Engineer: An arginine sits on a loop between a short helix and a strand of our target, a KTSC domain-containing protein from Alteribacter. The binder is an antibody Fv.

The target sequence is: MEMEFVQINDQQVKSLAYDDMNQQLHVRYQNGEYLVYYGVKKADYVALQGTADTAGFIDSKIALDYRSERMN

The starting design is: VH: EVQLLESGGGLVQPGGSLRLSCAASGFTLRDYYTSWVRQAPGKGLEWVSAIQRRSSSTYYADSVKGRFTISRDNSKNTLYLQMNSLRAEDTAVYYCVKYGDYTIGSDPDDIYSWGRGTTVTVSS VL: QSVLTQPPSVSEAPGQRVTIACSGSSSNIGTALVSWYQQLPGKAPTLLIYYSNKRASGVSDRFSGSKSGTSASLAISGLQSEDEADYYCAAYDSSVGDDVFGGGTKVTVL

The two are predicted to dock like this:
């Protein structure tokens, strides 16, 4: 199933995609890194979409609560 | 060099308790997602419990929820598994597992490491 | 019952190639990266393959991994006696909320 990445206006984060079926948050960074966070609750993704500091929210909430893998 | 050394296994009666320890060296334990994985005799691998880096959020397989508690002592760089209300089906070798550092800018080859295991036998 | 399905055993003569299938679902292999572990007799598991097709440090290029759809495969070429071991696939599973493993495949070198 193909996911749609949403472009983000952030100094570190380039784009996000959320796989609702598998609760996976896909994060592509401006430096070319690509991470997937597993088991991300929809409420946390919604909060991430509402934040003024996308990279900060990932570092202070998502990365602390959810296991991830680096795709590249 | 990354090393994980499990201890605290032994023979215990059903309903008893044990505390497993995993001494980590070569890395700072609180900076990594870490877990316990077990292997019953003649069987495959089963994930048991994990603790999130820094935040200390904890996760458990359904088979151990309410009986096992994972914890971390950052001053000793040691991961623990407190096992209560032990059952025969908990008999296994228990492995401590370090996951990779998957934060932005990390070394992509900083990946899984496993300890040598400690044996728990639950028997009358 | 393991969540990921592997054949219980495979056997081949020295120098030959074996493949080990690992069958999963859309909740695991279909969306997550696959790792493979080698467990030599009496030893702890060690990582062979991560990110579905990347060899861990020090692993011979005789080992290769691949993923397609909801299935993964480990191949061992140039089979040698030291390759006799149990091999496990693993992947994150969104229903379980952490790693699931295959039941293991015993490789025997004839």
């Amino acid at each position: 199933m193909e996911m749609e990445f949403v472009q983000i206006n952030d100094q570190q984060v380039k784009s996000l995609a959320y796989d609702d079926m598998n609760q996976q948050l896909h994060v592509r960074y401006q430096n070319g890194e690509y991470l997937v966070y597993y088991g991300v609750k929809k409420a946390d993704y919604v909060a991430l979409q509402g934040t003024a500091d996308t990279a900060g929210f990932i570092d202070s909430k998502i990365a602390l609560d959810y296991r991830s893998e680096r795709m590249n | 060099e990354v090393q994980l050394l499990e201890s605290g296994g032994g023979l215990v009666q059903p309903g008893g308790s044990l505390r497993l320890s995993c001494a980590a060296s070569g890395f700072t334990l609180r900076d990594y997602y870490t877990s316990w994985v077990r292997q019953a005799p003649g069987k495959g691998l089963e994930w048991v419990s994990a603790i999130q880096r820094r935040s200390s959020s904890t996760y458990y397989a359904d088979s151990v929820k309410g009986r096992f508690t994972i914890s971390r002592d950052n001053s000793k760089n040691t991961l623990y598994l407190q096992m209560n209300s032990l059952r025969a089906e908990d008999t296994a070798v228990y492995y401590c597992v370090k996951y990779g550092d998957y934060t932005i800018g990390s070394d992509p080859d900083d990946i899984y490491s496993w300890g040598r295991g400690t044996t728990v036998t639950v028997s009358s | 019952q393991s969540v990921l399905t592997q054949p219980p055993s495979v056997s081949e003569a020295p120098g030959q190639r074996v493949t080990i299938a690992c069958s999963g679902s859309s909740s695991n292999i279909g969306t997550a990266l696959v790792s493979w572990y080698q467990q030599l007799p009496g030893k702890a598991p060690t990582l062979l393959i991560y990110y579905s097709n990347k060899r861990a440090s020090g692993v011979s290029d005789r080992f290769s991994g691949s993923k397609s759809g909801t299935s993964a495969s480990l191949a061992i070429s140039g089979l040698q006696s030291e390759d006799e071991a149990d091999y496990y696939c693993a992947a994150y599973d969104s229903s379980v909320g952490d790693d699931v493993f295959g039941g293991g495949t015993k490789v025997t070198v004839l």

How does the antibody meet that arginine?

Analyst: The structures and binding outcomes here are all computed predictions, not experimental measurements. Numbering is sequential along each chain; H: and L: mark the antibody's heavy and light chains, and target residues have no prefix. The arginine, R67, forms salt bridges with L:D98 and L:D99, lies against H:Y33 and H:Y99, and hydrogen-bonds to H:Y112. Around it, CDR-H2 covers L64 and D65, CDR-H3 runs along S68 to R70, and the light chain reaches N22, Q24 and Y38. Each step is compared with the parent sequence, the best design so far.

Engineer: What do L:S94V, L:D98P and L:D99F do in CDR-L3?

Analyst: They make the design far inferior by the score, with no reliable binding pose. In the parent, L:S94 hydrogen-bonds to N22 and the aspartates pair with R67. Nonpolar side chains can do neither job, which probably explains the loss, though the mutations can't be judged separately.

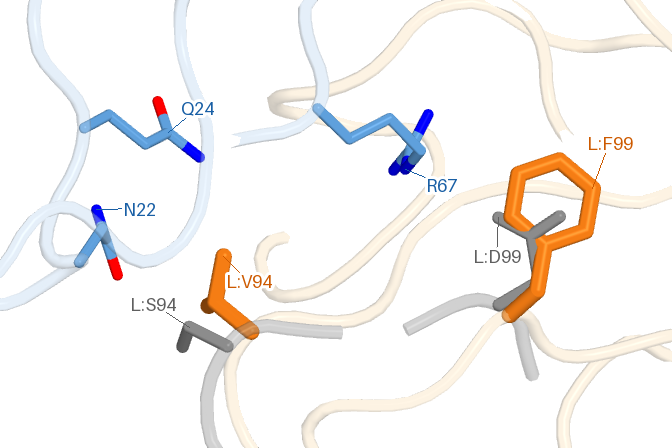
L:S94V and L:D99F near N22, Q24 and R67, with old side chains gray, new ones orange and target residues blue. Throughout, dashed lines are the polar contacts of just the one model drawn; the description keeps to bonds found in a majority of the models.

Engineer: How about H:Q52N in CDR-H2 with L:T31S in CDR-L1?

Analyst: That pair is superior by the score and becomes the parent sequence. The shorter H:N52 stays against D65 but gives up L64 and a hydrogen bond to the Y66 backbone. H:R53 now meets L64, while H:S55 and H:Y59 lose their contacts. L:S31 keeps the Q24 hydrogen bond, adds a backbone bond there and touches N22. Smaller residues may let the loops settle better, but either mutation could be responsible.

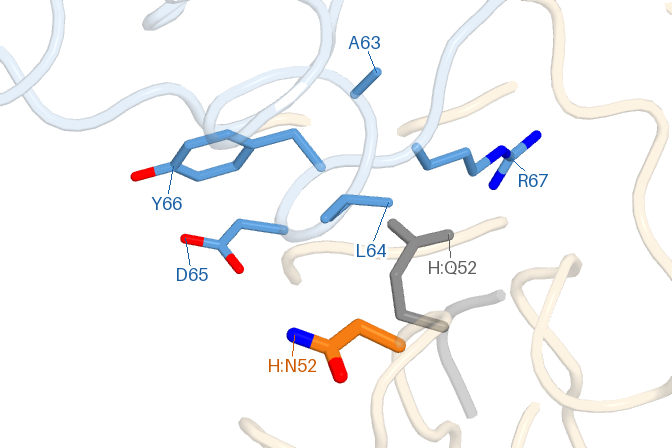
H:Q52N beside the target stretch from A63 to R67.

Engineer: And H:Y33E in CDR-H1, with H:Y102H and H:Y112E in CDR-H3?

Analyst: By the score, that is greatly inferior, and no convincing complex emerges. In the parent, H:Y33 rests on R67, H:Y102 lies along S68 to R70, and H:Y112 hydrogen-bonds to R67 and E69. Glutamate might seem a natural partner for arginine, but it lacks the ring's flat surface and could repel E69.

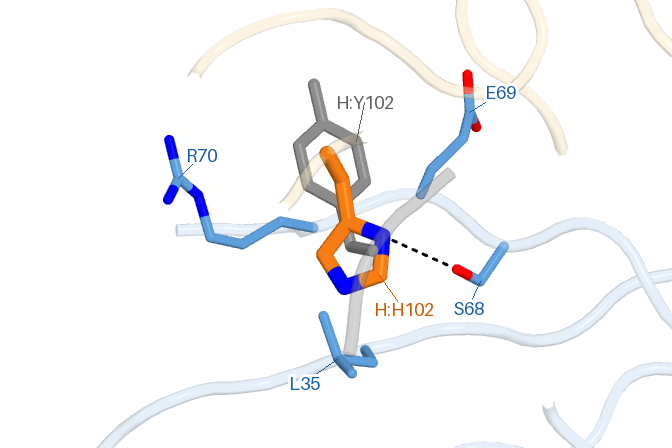
H:Y102H with L35, S68, E69 and R70.

Engineer: What about H:R53F and H:R54I in CDR-H2, plus H:D101H in CDR-H3?

Analyst: The result is inferior by the score. H:R53 hydrogen-bonds to the A63 backbone and leans on L64, whereas phenylalanine only rests against A63. Position 54 touches L64 either way, and position 101 has no lasting contact. The lost hydrogen bond is a plausible cause, since phenylalanine's side chain has no donor.

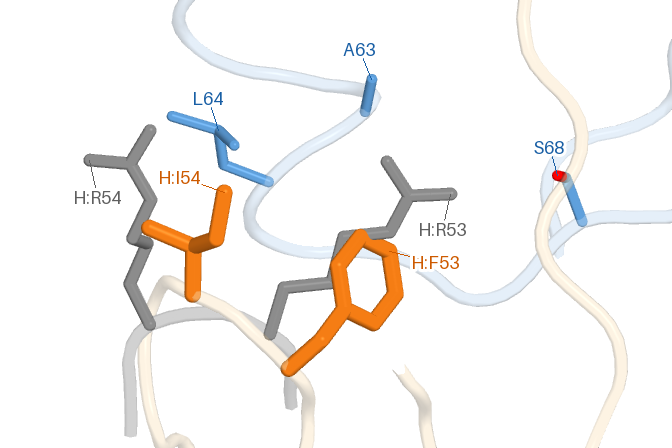
H:R53F and H:R54I near A63, L64 and S68.

Engineer: Suppose we combine H:Y33S, H:G105A and L:S31T?

Analyst: The score puts that far below the parent, an inferior design with no dependable pose. Serine removes the ring that H:Y33 lays on R67. Alanine may constrain CDR-H3 where the H:G105 backbone bonds to E33. Threonine at L:31, beside Q24, is already accommodated in the starting design, so I suspect the heavy-chain changes more.

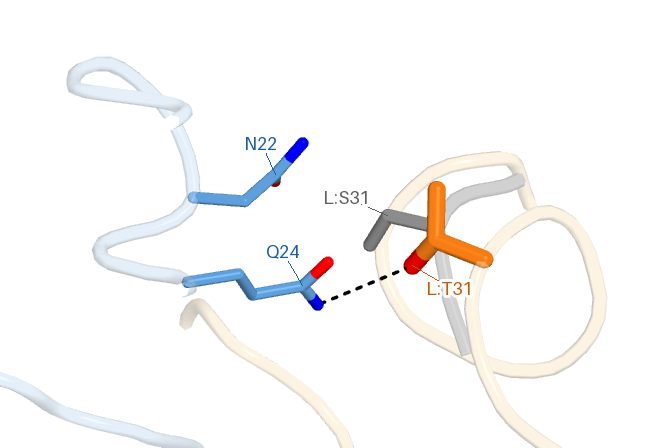
L:S31T next to N22 and Q24.

Engineer: What does H:Y102D do by itself?

Analyst: It is superior by the score, so we carry it forward. Aspartate stays against S68 and E69 but drops the tyrosine's R70 contact and its backbone bond to S68. L:Y51 gains contact with E69. A small acid may suit the neighborhood of positively charged R70, although no salt bridge appears in this model.

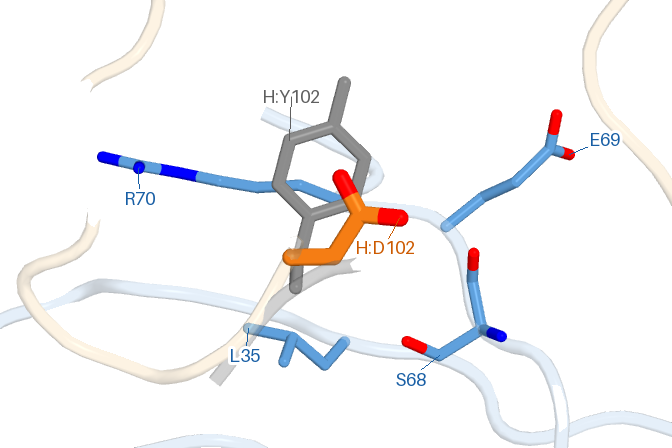
H:Y102D among L35, S68, E69 and R70.

Engineer: How do L:Y51S in CDR-L2 and L:Y92W and L:D99N in CDR-L3 fare?

Analyst: They are inferior by a wide margin on the score, and the pose is uncertain. The parent sets L:Y51 against E69 and R70, L:Y92 against Y38, and the L:D99 charge against R67. Lost surface, added bulk or the missing charge could each contribute.

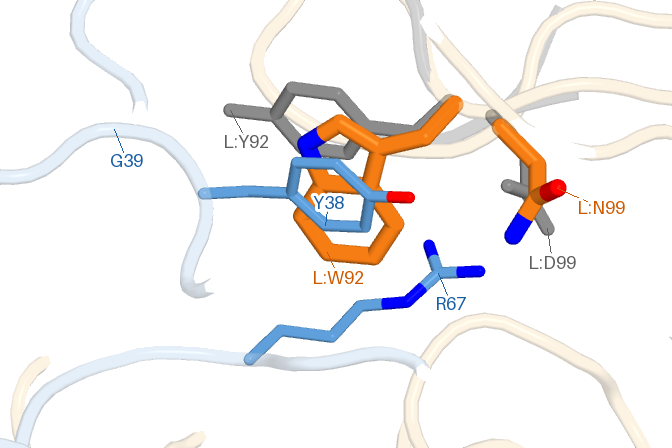
L:Y92W and L:D99N near Y38, G39 and R67, with the variant laid onto the earlier design's pose.

Engineer: What happens with H:D107P in CDR-H3?

Analyst: The score is about level, so the parent stays. The aspartate has no lasting target contact, and proline only grazes R70. Hydrogen bonds to R70 appear from the H:T103 backbone and from L:Y51, without a clear benefit.

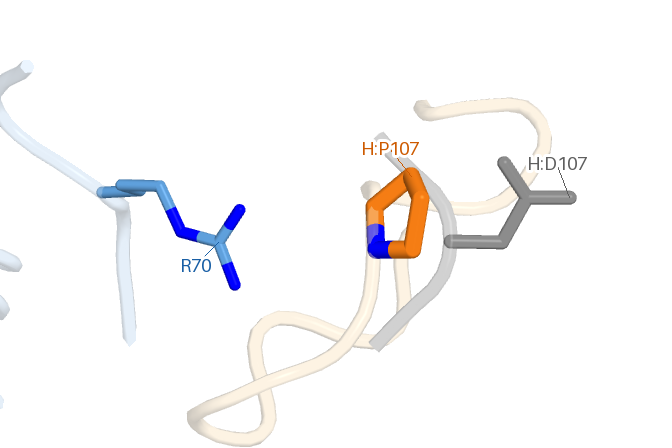
H:D107P beside R70.

Engineer: And H:Y99P, in the same loop?

Analyst: That one is far inferior by the score, leaving no trustworthy pose. Tyrosine offers R67 an aromatic face, a good partner for arginine's flat, charged end. Proline removes that face and restricts the backbone, and either effect could matter.

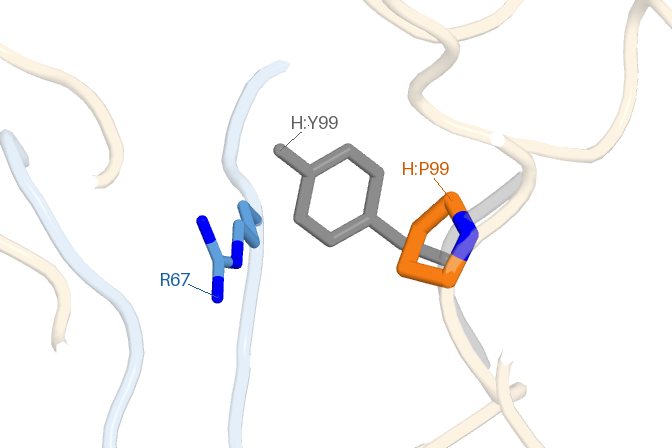
H:Y99P beside R67.

Engineer: What comes of H:I104V, further along CDR-H3?

Analyst: A large drop makes it inferior by the score. Isoleucine rests on Y29, while valine, one carbon smaller, makes no lasting contact. That suggests reach matters in this parent, though it is a thin explanation for so large a change.

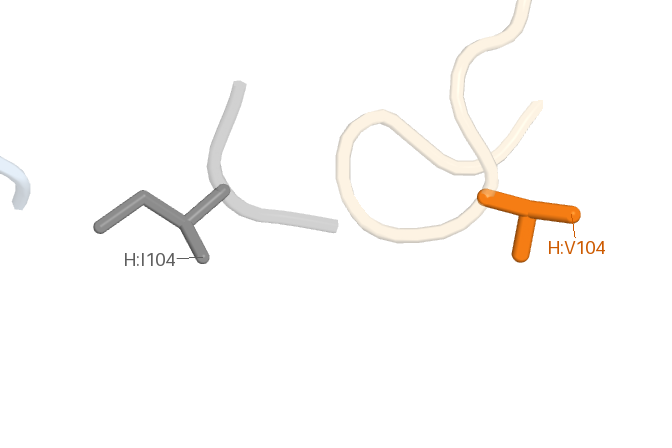
H:I104V, with the old binder laid onto the new pose and no target residue close enough to draw.

Engineer: What about H:S106G, L:S94G and L:D98N together?

Analyst: The score rates them as much inferior. Position 106 only brushes R70 either way. L:G94 loses the serine's hold on N22, and neutral L:N98 merely skims R67 where aspartate forms a salt bridge. L:Y51 also leaves E69. Since asparagine is nearly aspartate's shape, charge looks important, although this step doesn't isolate it.

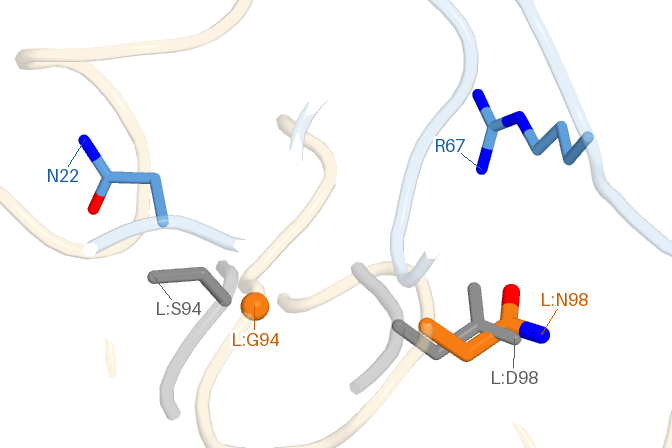
L:S94G and L:D98N with N22 and R67.

Engineer: How does H:Y99F do with L:S27T in CDR-L1?

Analyst: It comes out far inferior by the score, without a credible pose. Phenylalanine keeps the ring that meets R67 in the parent and removes only the hydroxyl, while L:S27 has just a glancing contact with N22. Those contacts don't explain the result, but we can't assume any aromatic will do at H:99.

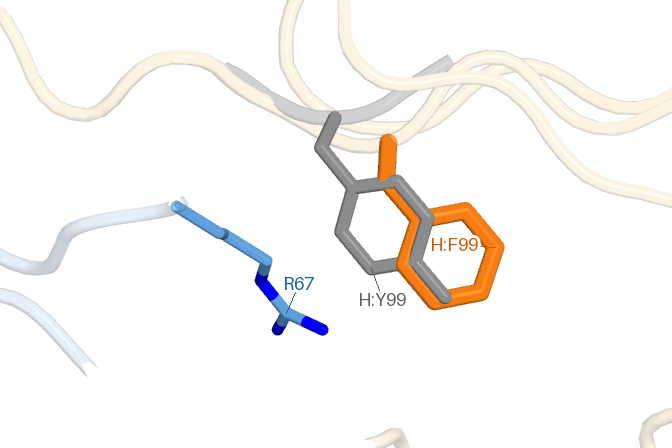
H:Y99F next to R67.

Engineer: And L:Y92I alone?

Analyst: Superior by the score, it gives us a new parent sequence. Tyrosine touches only Y38, whereas isoleucine also meets R67 and E69. The H:T103 backbone gains a hydrogen bond to R70 too. A compact, branched side chain seems to fit between these residues better than a long ring.

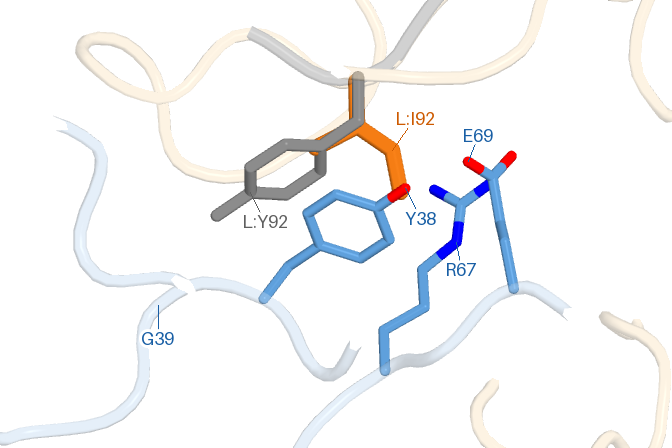
L:Y92I among Y38, G39, R67 and E69.

Engineer: What does H:I104V do in this parent?

Analyst: Here it roughly ties on the score and isn't kept. Valine leaves Y29 and brushes E33 and R70. The backbone bonds from H:T103 to R70 and from H:G105 to E33 disappear, as does the L:Y51 contact with R70. The mutation's cost evidently depends on the surrounding sequence, so the Y29 contact isn't always needed.

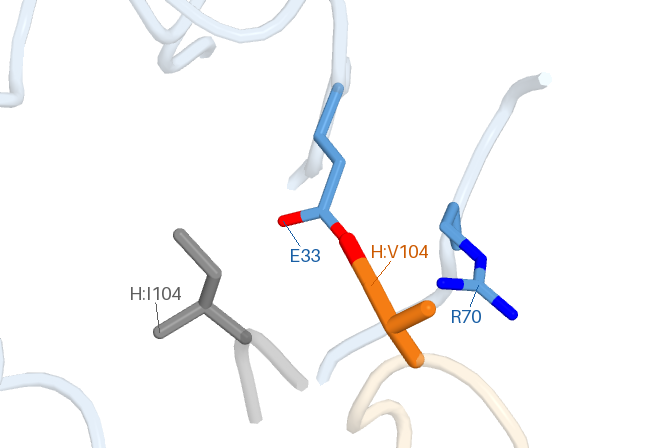
H:I104V near E33 and R70, with the old binder laid onto the new pose.

Engineer: Suppose we restore starting residues with H:N52Q, H:D102Y and L:S31T?

Analyst: By the score, the combination is heavily inferior. H:Q52 bonds to the D65 backbone, and L:T31 keeps a Q24 hydrogen bond but loses the backbone one. H:Y102 turns from S68 and E69 toward E33, L35 and R70, while H:T103 loses its R70 bond and L:Y51 leaves E69. The ring may displace its neighbors, consistent with the earlier gain from aspartate alone.

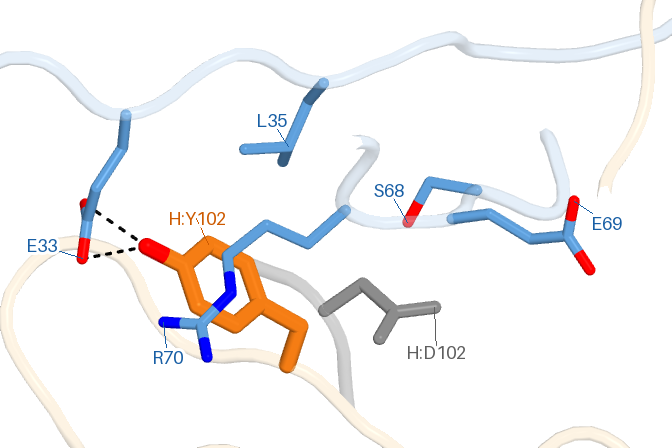
H:D102Y with E33, L35, S68, E69 and R70.

Engineer: What about H:D107P with L:S26G and L:S31T in CDR-L1?

Analyst: This set is superior by the score and takes over as parent. H:P107 has no lasting contact, position 26 still only grazes N22, and L:T31 hydrogen-bonds to Q24 without the serine's backbone bond. Elsewhere, H:D102 gains a salt bridge with R70. Proline might shape CDR-H3 to allow this, but it is neutral alone in an earlier parent, so the credit stays with the set.

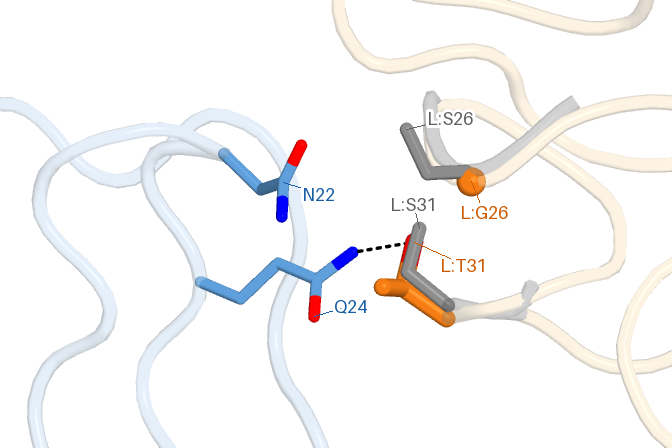
L:S31T and L:S26G near N22 and Q24.

Engineer: And H:Y33H, H:D102Y and L:G26S?

Analyst: That design is inferior by the score, and the parent stands. Histidine still rests on R67, and position 26 still skims N22. H:Y102 bonds to E33 and lies against L35 and R70, and H:P108 gains contact with R70, but the salt bridge is gone. I infer that the added surface doesn't make up for the charge pair, though the other mutations may contribute.

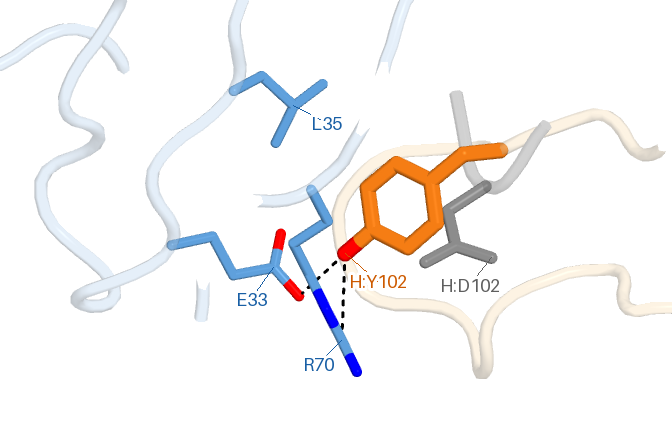
H:D102Y beside E33, L35 and R70.

Engineer: Which design comes out best overall?

Analyst: The one carrying H:Q52N, H:Y102D, H:D107P, L:S26G and L:Y92I, with L:31 back at threonine. It is far superior to the start by the score, and its predicted interface is confident.

Its sequence is: VH: EVQLLESGGGLVQPGGSLRLSCAASGFTLRDYYTSWVRQAPGKGLEWVSAINRRSSSTYYADSVKGRFTISRDNSKNTLYLQMNSLRAEDTAVYYCVKYGDDTIGSPPDDIYSWGRGTTVTVSS VL: QSVLTQPPSVSEAPGQRVTIACSGSGSNIGTALVSWYQQLPGKAPTLLIYYSNKRASGVSDRFSGSKSGTSASLAISGLQSEDEADYYCAAIDSSVGDDVFGGGTKVTVL

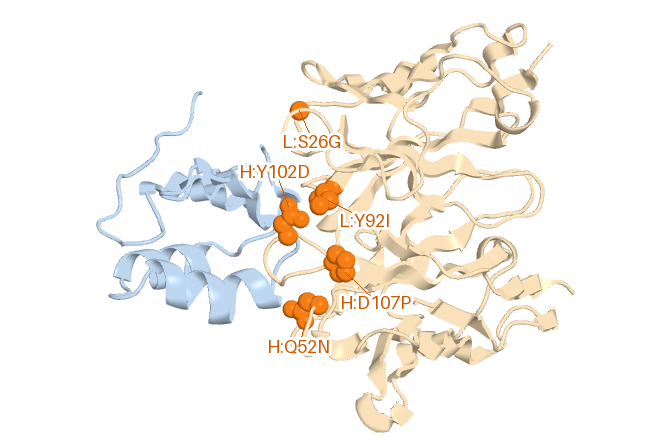
The whole final complex, with the target pale blue, the binder pale orange and side chains that differ from the start as orange spheres.

Engineer: So what does this target want from a binder?

Analyst: The predictions favor enclosing R67 with acids at L:98 and L:99 and tyrosines at H:33, H:99 and H:112. They prefer a small acid at H:102 for R70 and a branched hydrophobe at L:92 between Y38 and R67, each supported by a single mutation. The best model also uses H:N52 and H:R53 to hydrogen-bond to the backbone at D65 and A63, small hydroxyl residues at L:31 and L:94 for Q24 and N22, and L:L33 and L:Y51 against the E69 strand.

They argue against proline at H:99, a return to tyrosine at H:102, and removing the charges or rings around R67, though most of that last evidence comes from combined mutations. Even a conservative change such as H:I104V needs judging in its own parent sequence.